We began with a 65-residue minibinder whose two helices lay across the strands of its target, an SRPBCC family protein from an Actinomycetes bacterium. Every structure and outcome here was computed from a predicted interface, not measured.

The target: MPPRPSYRTFVVERHIGAPRVVVWETLLDFLFEVAHGYTVPGDPPPHGPGAEIHFRLGQWDLVERTLTLEPPWRRVYEIVAGAPVKLYQATTALRDDGDECLFVWSYLADIHNDGSSDDFLERARAAITAAADMVVARVQ

The starting binder: RWRDRYREARRALERAIEDAIRRYYEGADGDDEDREKLDEAFDRIVRRINDDFWDYFFRRDRRRR

Computed backbone of the complex, before any changes:
Amino acid sequence: MPPRPSYRTFVVERHIGAPRVVVWETLLDFLFEVAHGYTVPGDPPPHGPGAEIHFRLGQWDLVERTLTLEPPWRRVYEIVAGAPVKLYQATTALRDDGDECLFVWSYLADIHNDGSSDDFLERARAAITAAADMVVARVQ
Amino acid sequence: RWRDRYREARRALERAIEDAIRRYYEGADGDDEDREKLDEAFDRIVRRINDDFWDYFFRRDRRRR
Repeated sequence: MPPRPSYRTFVVERHIGAPRVVVWETLLDFLFEVAHGYTVPGDPPPHGPGAEIHFRLGQWDLVERTLTLEPPWRRVYEIVAGAPVKLYQATTALRDDGDECLFVWSYLADIHNDGSSDDFLERARAAITAAADMVVARVQ
Repeated sequence: RWRDRYREARRALERAIEDAIRRYYEGADGDDEDREKLDEAFDRIVRRINDDFWDYFFRRDRRRR
């Protein structure tokens, strides 16, 4: 059967009572800590494009690679191995709101049309929601 | 409120992408290999559109003319 793209998106939003530069630095420290450092450092090191982390989410052994790092407001990464999807790209973004900010964590996925992606994406939604809450807690 | 505008724009973008894909595939009868190439092209385009969406609503940088 010929496949067609089937996109799924998800967005977590958190308003944070801190300037976005503070949240940005907190986010990068959080990511570095939970990954136990990068298996491949980025350019510029450590967080820049090309940075890779290896980690397990449930039954999946994942490799994430940073695609874009635009301090102090946007990081884009993708899962390059281990996920049962055709594409998984995620964005963390920060928009100023006076002296505070809106923090978003979002994914865009192209899924397999046979349902094999569903459990992974359910787990991914929970994981990025929990990660966003951990970042918020570290800022407050 | 800008938050309402961004949320409405996000929902509209997601609907537009799904509608565009559905229209392209409604009459499709090509080779499976040709469809894989088309699927890969869609992934590249949708990633770009997604990145531009966040850029437009979340970056406040001044652009050169």

The binder's first helix ran from the target's Arg95 and Leu102 past Glu13 to a proline-rich N-terminal loop. Its second helix came back over the target's Tyr7 and Leu108, then laid its own Trp54 and Phe58 on the sheet.

## Candidate 1: Arg3 to Leu

The binder's Arg3 rested against the target's His15 and formed a salt bridge with Asp97. Changing it to Leu was predicted to impair binding. Leucine gave up both partners and only grazed the target's Leu102, though this alone did not establish that the salt bridge mattered.

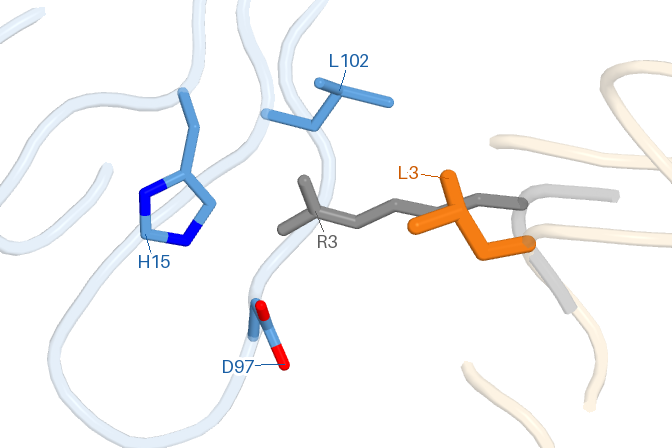
Arg3 to Leu, with the old side chain gray, the new one orange, and target residues His15, Asp97 and Leu102 blue. Here and below, any dashes link polar atoms that lie close in one sampled model; some don't hold up in repeat predictions, and the text doesn't count them.

## Candidate 2: Glu14 to Asp, Ile21 to Thr

Further along that helix, Glu14 hydrogen-bonded to the target's Thr9, and Ile21 covered its Pro5 and Tyr7. The pair of mutations came out far behind in the prediction, and the binder could not be placed reliably. Shorter reach and less hydrophobic surface were both plausible causes.

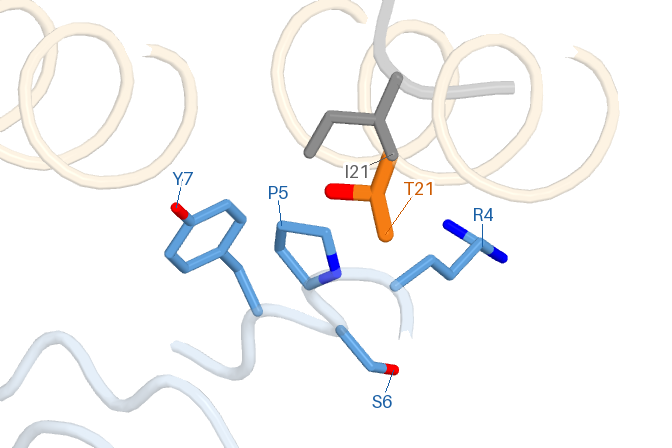
Ile21 to Thr, laid onto the earlier design's pose, beside target Arg4, Pro5, Ser6 and Tyr7.

## Candidate 3: Tyr25 to Trp, Asp39 to Ser

Tyr25 and Asp39, one on each binder helix, both leaned on the target's Arg4 and Pro5. Together, these mutations were computed to be favorable, and this became the running best.

Trp25 spanned the target's loop from Pro2 to Pro5, while Ser39 made only glancing contact. The binder's Glu26 also gained a salt bridge to the target's Arg4. Proline rings stack well on aromatic faces, so the broader indole may have helped, but neither mutation was tested alone.

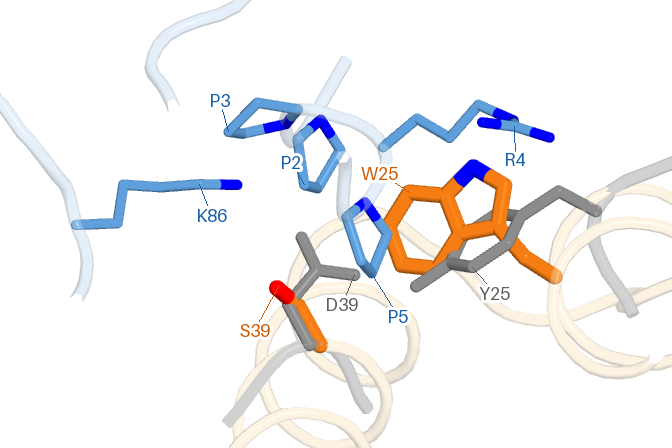
Tyr25 to Trp and Asp39 to Ser, with target Pro2 through Pro5 and Lys86.

## Candidate 4: Arg10 to Trp

The binder's Arg10 only brushed the target's Thr9 and Ser106. With Trp there, the candidate fell behind the running best in the prediction. The indole lay against Thr9 and hydrogen-bonded to it, while the binder's Arg3 lost a hydrogen bond to the target's His15. That trade did not clearly explain the result.

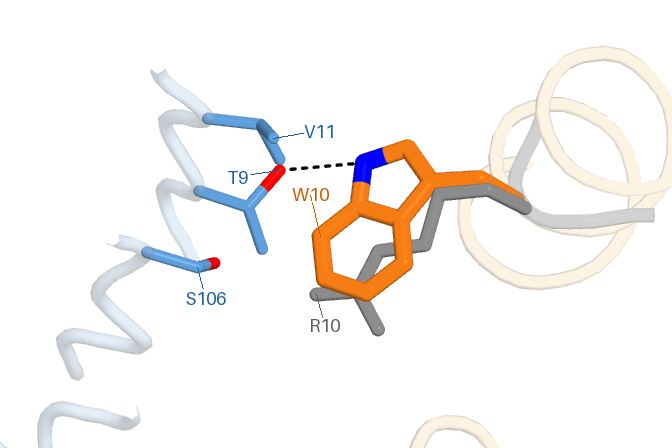
Arg10 to Trp, near target Thr9, Val11 and Ser106.

## Candidate 5: Arg35 to Leu

On the binder's second helix, Arg35 sat against the target's Pro2. Swapping in Leu left predicted binding about the same, and the mutation was not kept. Leucine met the same proline, suggesting that a hydrocarbon surface served as well as the charged side chain.

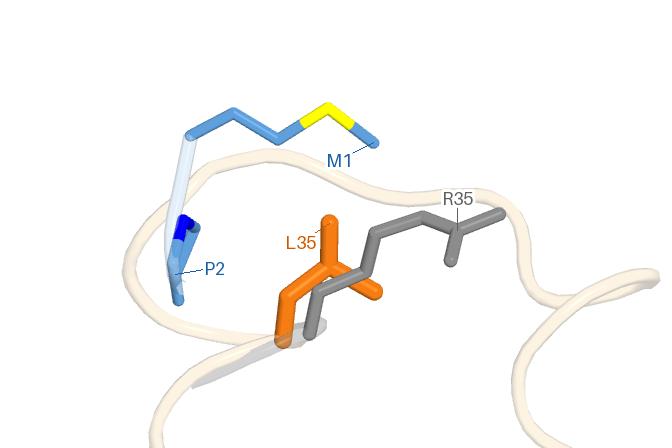
Arg35 to Leu, beside target Met1 and Pro2.

## Candidate 6: Asp43 to Phe, Arg60 to Trp

The binder's Asp43 hydrogen-bonded to the target's Tyr7 but sat close to its negative Asp110. In the binder's tail, Arg60 also faced a like charge, the target's Arg95. Replacing both was computed to be unfavorable.

Phe43 reached the target's Leu87 but kept only the backbone hydrogen bond to Tyr7, and Trp60 scarcely met the target's Arg20. The binder's Phe42 also let go of the target's Pro5 and Tyr7. The cost could not be assigned to either mutation alone.

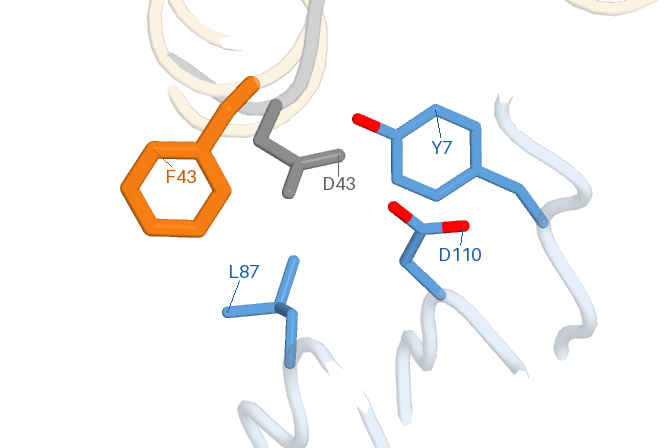
Asp43 to Phe, among target Tyr7, Leu87 and Asp110.

## Candidate 7: Arg10 to Asn, Phe42 to Leu

While the binder's Arg10 was only lightly engaged, its Phe42 pressed on the target's Pro5 and made a backbone hydrogen bond to Tyr7. This combination was predicted to impair binding. Leu42 kept the proline contact without the hydrogen bond, and Asn10 skimmed the target's Val11 and Glu13. Both replacements at position 10 had now coincided with loss of the bond from binder Arg3 to target His15, so leucine was not necessarily the cause.

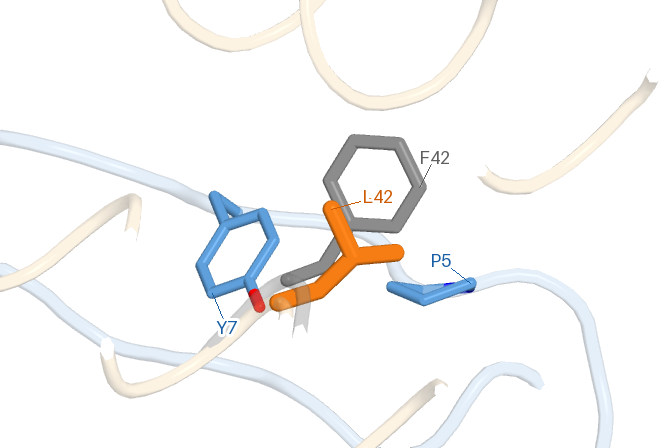
Phe42 to Leu, next to target Pro5 and Tyr7.

## Candidate 8: Glu26 to Val, Asp43 to Glu

The binder's Glu26 paired with the target's Arg4, and its Asp43 lay against the target's Tyr7 and Asp110. The candidate came out about level in the prediction, so the running best stood.

Val26 had no lasting contact. Glu43 shifted to the target's Leu87, and the binder's Phe42 lost its contacts, just as with Phe43. A new salt bridge from binder Arg10 to target Glu13 may have compensated.

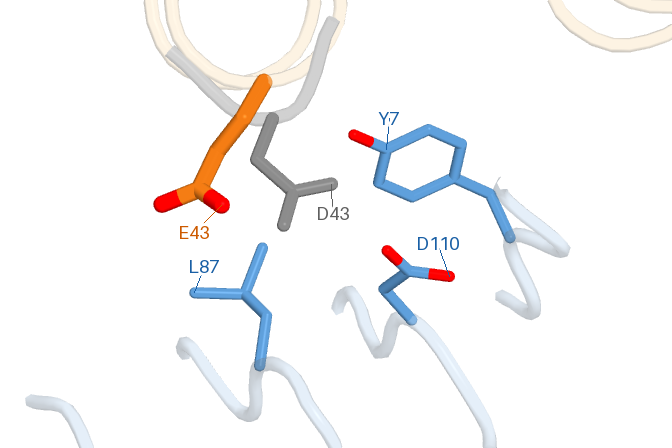
Asp43 to Glu, with target Tyr7, Leu87 and Asp110.

## Candidate 9: Tyr6 to Lys, Asp51 to Tyr

The binder's Tyr6 lay on the target's Glu13 and hydrogen-bonded to it, while its Asp51 bonded to the target's Arg74 and Gln89. These mutations were computed to be strongly unfavorable.

Lys6 made a salt bridge with Glu13, and Tyr51 settled on the target's Arg74 and Val76 but lost Gln89. Far away, the binder's Trp25 and Glu26 lost contacts with the target's N-terminal loop, suggesting that the whole binder sat differently.

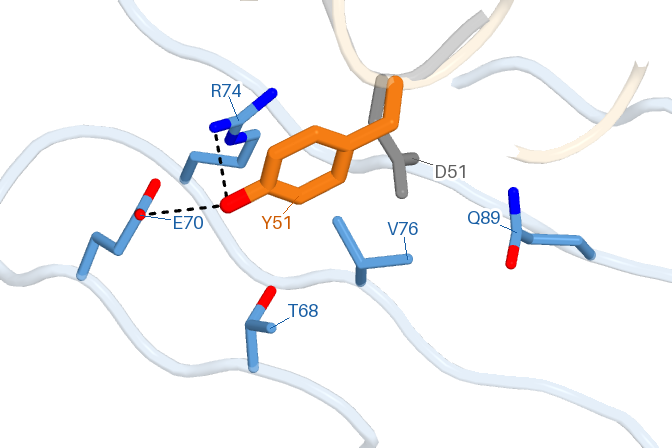
Asp51 to Tyr, with target residues including Arg74, Val76 and Gln89.

## Candidate 10: Ser39 to His

The binder's Ser39 hardly reached the target's Pro3, Pro5 and Lys86. Histidine here was predicted to improve binding, and it joined Trp25 in the running best.

His39 nestled against the target's Pro5, Lys86 and Asp110, hydrogen-bonding to Asp110 and to the backbone of Pro3. Its ring probably filled space that serine left open, with nitrogens suited to polar partners on either side. Binder Arg10 also gained a salt bridge to target Glu13.

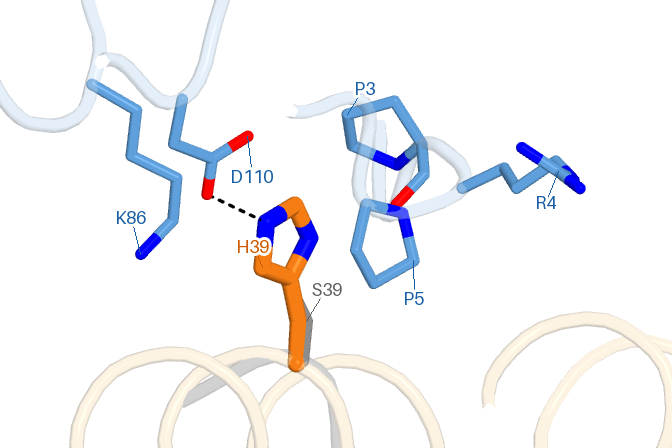
Ser39 to His, among target Pro3, Arg4, Pro5, Lys86 and Asp110.

## Candidate 11: Trp2 to Leu, Arg3 to Leu

At the binder's N-terminus, Trp2 covered the target's Arg95 and Leu102, and Arg3 engaged the target's His15, Asp97 and Leu102. The double mutation fell far behind in the prediction.

Leu2 retained only Arg95, and Leu3 rested on the target's Glu13 and Leu102. The binder's Tyr6, Arg10 and Trp54 lost contacts too. Leu3 alone had cost less, which pointed toward the missing indole, although that comparison involved an earlier design.

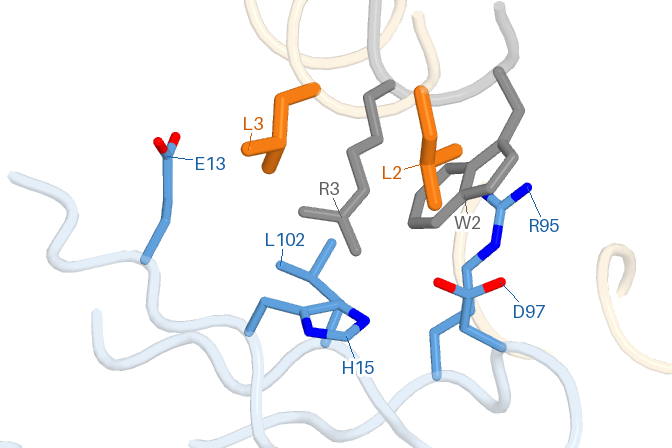
Trp2 to Leu and Arg3 to Leu, with target Glu13, His15, Arg95, Asp97 and Leu102.

## Candidate 12: His39 to Asn, Arg60 to Gly

The binder's His39 bridged the target's Pro3 and Asp110, while its Arg60 grazed the target's Arg95. Predicted binding hardly changed, and neither mutation was carried forward. Gly60 made no steady contact, and Asn39 kept the Pro3 hydrogen bond and the packing against target Pro5. Those loop contacts may have mattered more than reaching Asp110.

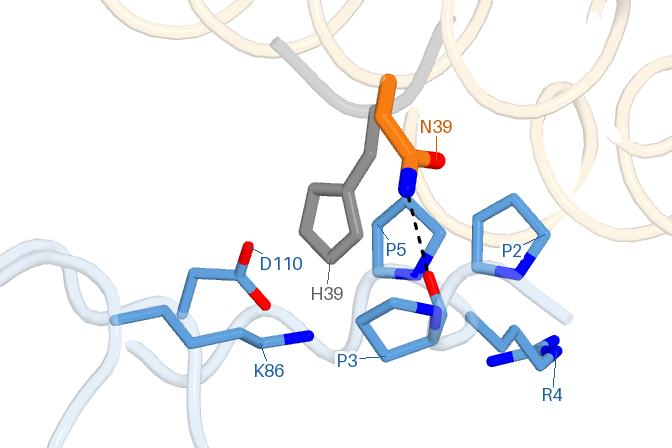
His39 to Asn, with target Pro2 through Pro5, Lys86 and Asp110.

## Candidate 13: Asn50 to Tyr, Trp54 to Leu

Over the sheet, the binder's Asn50 touched the target's Leu108, and its Trp54 spread across the target's Val11, Thr91, Val104 and Ser106. Changing both was predicted to impair binding severely.

Leu54 held only Thr91, although Tyr50 added contact with the target's Thr9 and a hydrogen bond to Ser106. Polar contacts along the binder's first helix also rearranged. Leucine was probably too small for this broad patch, though the tyrosine may have contributed.

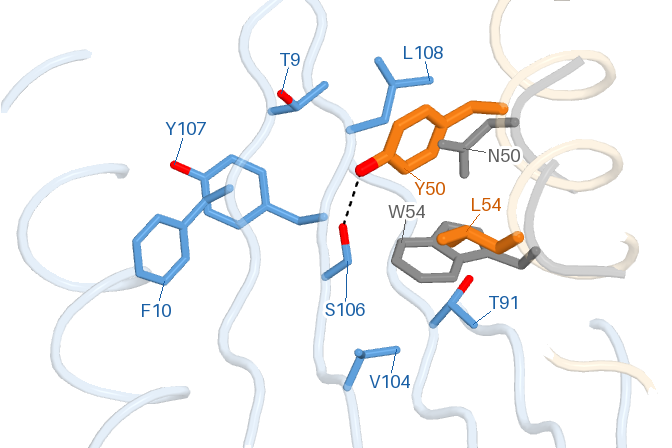
Asn50 to Tyr and Trp54 to Leu, with target residues including Thr9, Thr91, Val104, Ser106 and Leu108.

## Candidate 14: Arg3 to Val, Glu40 to Tyr

The binder's Arg3 still held the target's His15, Asp97 and Leu102, whereas its Glu40 just brushed the target's Lys86. The computed effect was roughly neutral, leaving the running best in place. Neither new side chain found a stable partner, so the arginine's contacts were apparently dispensable here.

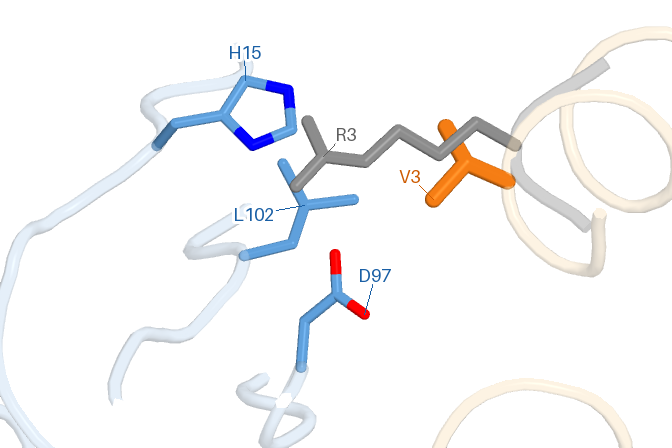
Arg3 to Val, near target His15, Asp97 and Leu102.

## Candidate 15: Arg35 to Asn, Glu40 to Asp

The binder's Arg35 rested on the target's Pro2, and its Glu40 lay at the fringe of the target's Lys86. Shortening both came out behind in the prediction. Asp40 gained a salt bridge to Lys86, but Asn35 nearly lost Pro2, and binder Arg10 left target Val11 and Glu13. Since Leu35 had been tolerated, reduced nonpolar contact with the proline was a plausible cause.

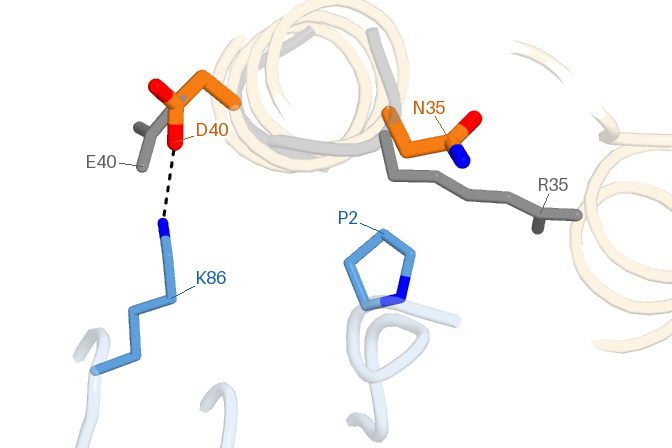
Arg35 to Asn and Glu40 to Asp, beside target Pro2 and Lys86.

## Candidate 16: Arg3 to Thr

Here the binder's Arg3, partner to the target's His15, Asp97 and Leu102, was changed alone. The prediction showed little difference, and arginine stayed. Threonine merely grazed Leu102, so the earlier penalty probably reflected leucine itself, or that earlier design, more than the lost salt bridge.

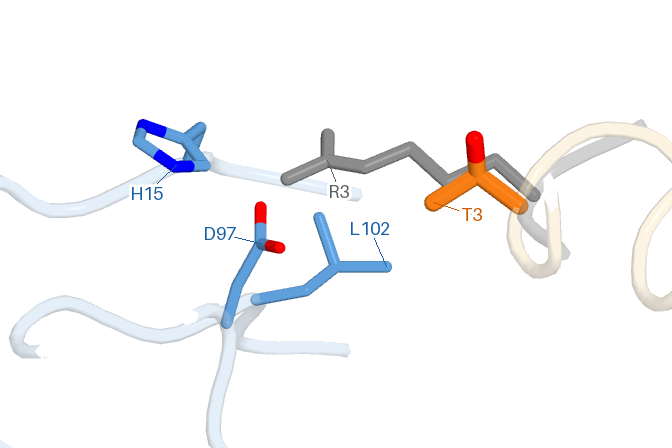
Arg3 to Thr, with target His15, Asp97 and Leu102.

## What the predictions favored

The best design was candidate 10, carrying Tyr25 to Trp and Asp39 to His, the latter by way of Ser. It came out far ahead of the start in the prediction, with a confidently modelled interface.

Its sequence: RWRDRYREARRALERAIEDAIRRYWEGADGDDEDREKLHEAFDRIVRRINDDFWDYFFRRDRRRR

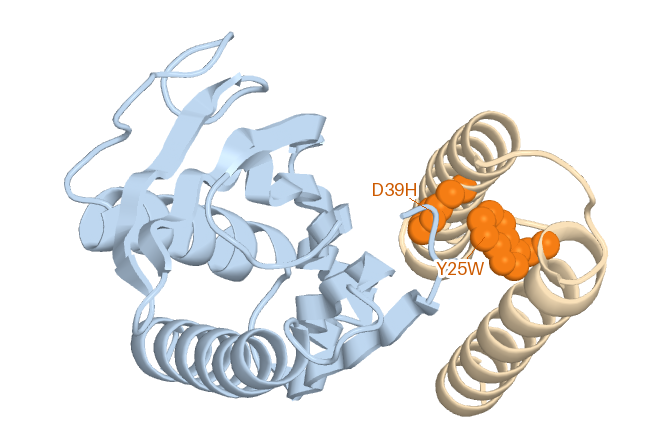
The final complex, with the target pale blue, the binder pale orange, and side chains that differ from the start as orange spheres.

At the target's proline-rich loop, the predictions favored a broad aromatic at binder position 25, a hydrogen-bonding side chain at 39 long enough to reach the loop's backbone, such as His or Asn, and a substantial hydrocarbon portion at 35. Over the sheet, they favored keeping the binder's Trp2, Trp54 and Arg10. Its Tyr6, Glu14, Ile21, Phe42, Asn50 and Asp51 also seemed worth keeping, though the evidence for these, as for the tryptophans, came from paired mutations. Its Phe58 made broad contact but went untested.

Binder position 3 tolerated Thr or Val, and position 43 tolerated Glu alongside another mutation. The predictions argued against Leu at 3, against shrinking the large side chains that covered the target, and against adding aromatic bulk at polar sites such as 10 and, less certainly, 43, 50 and 51.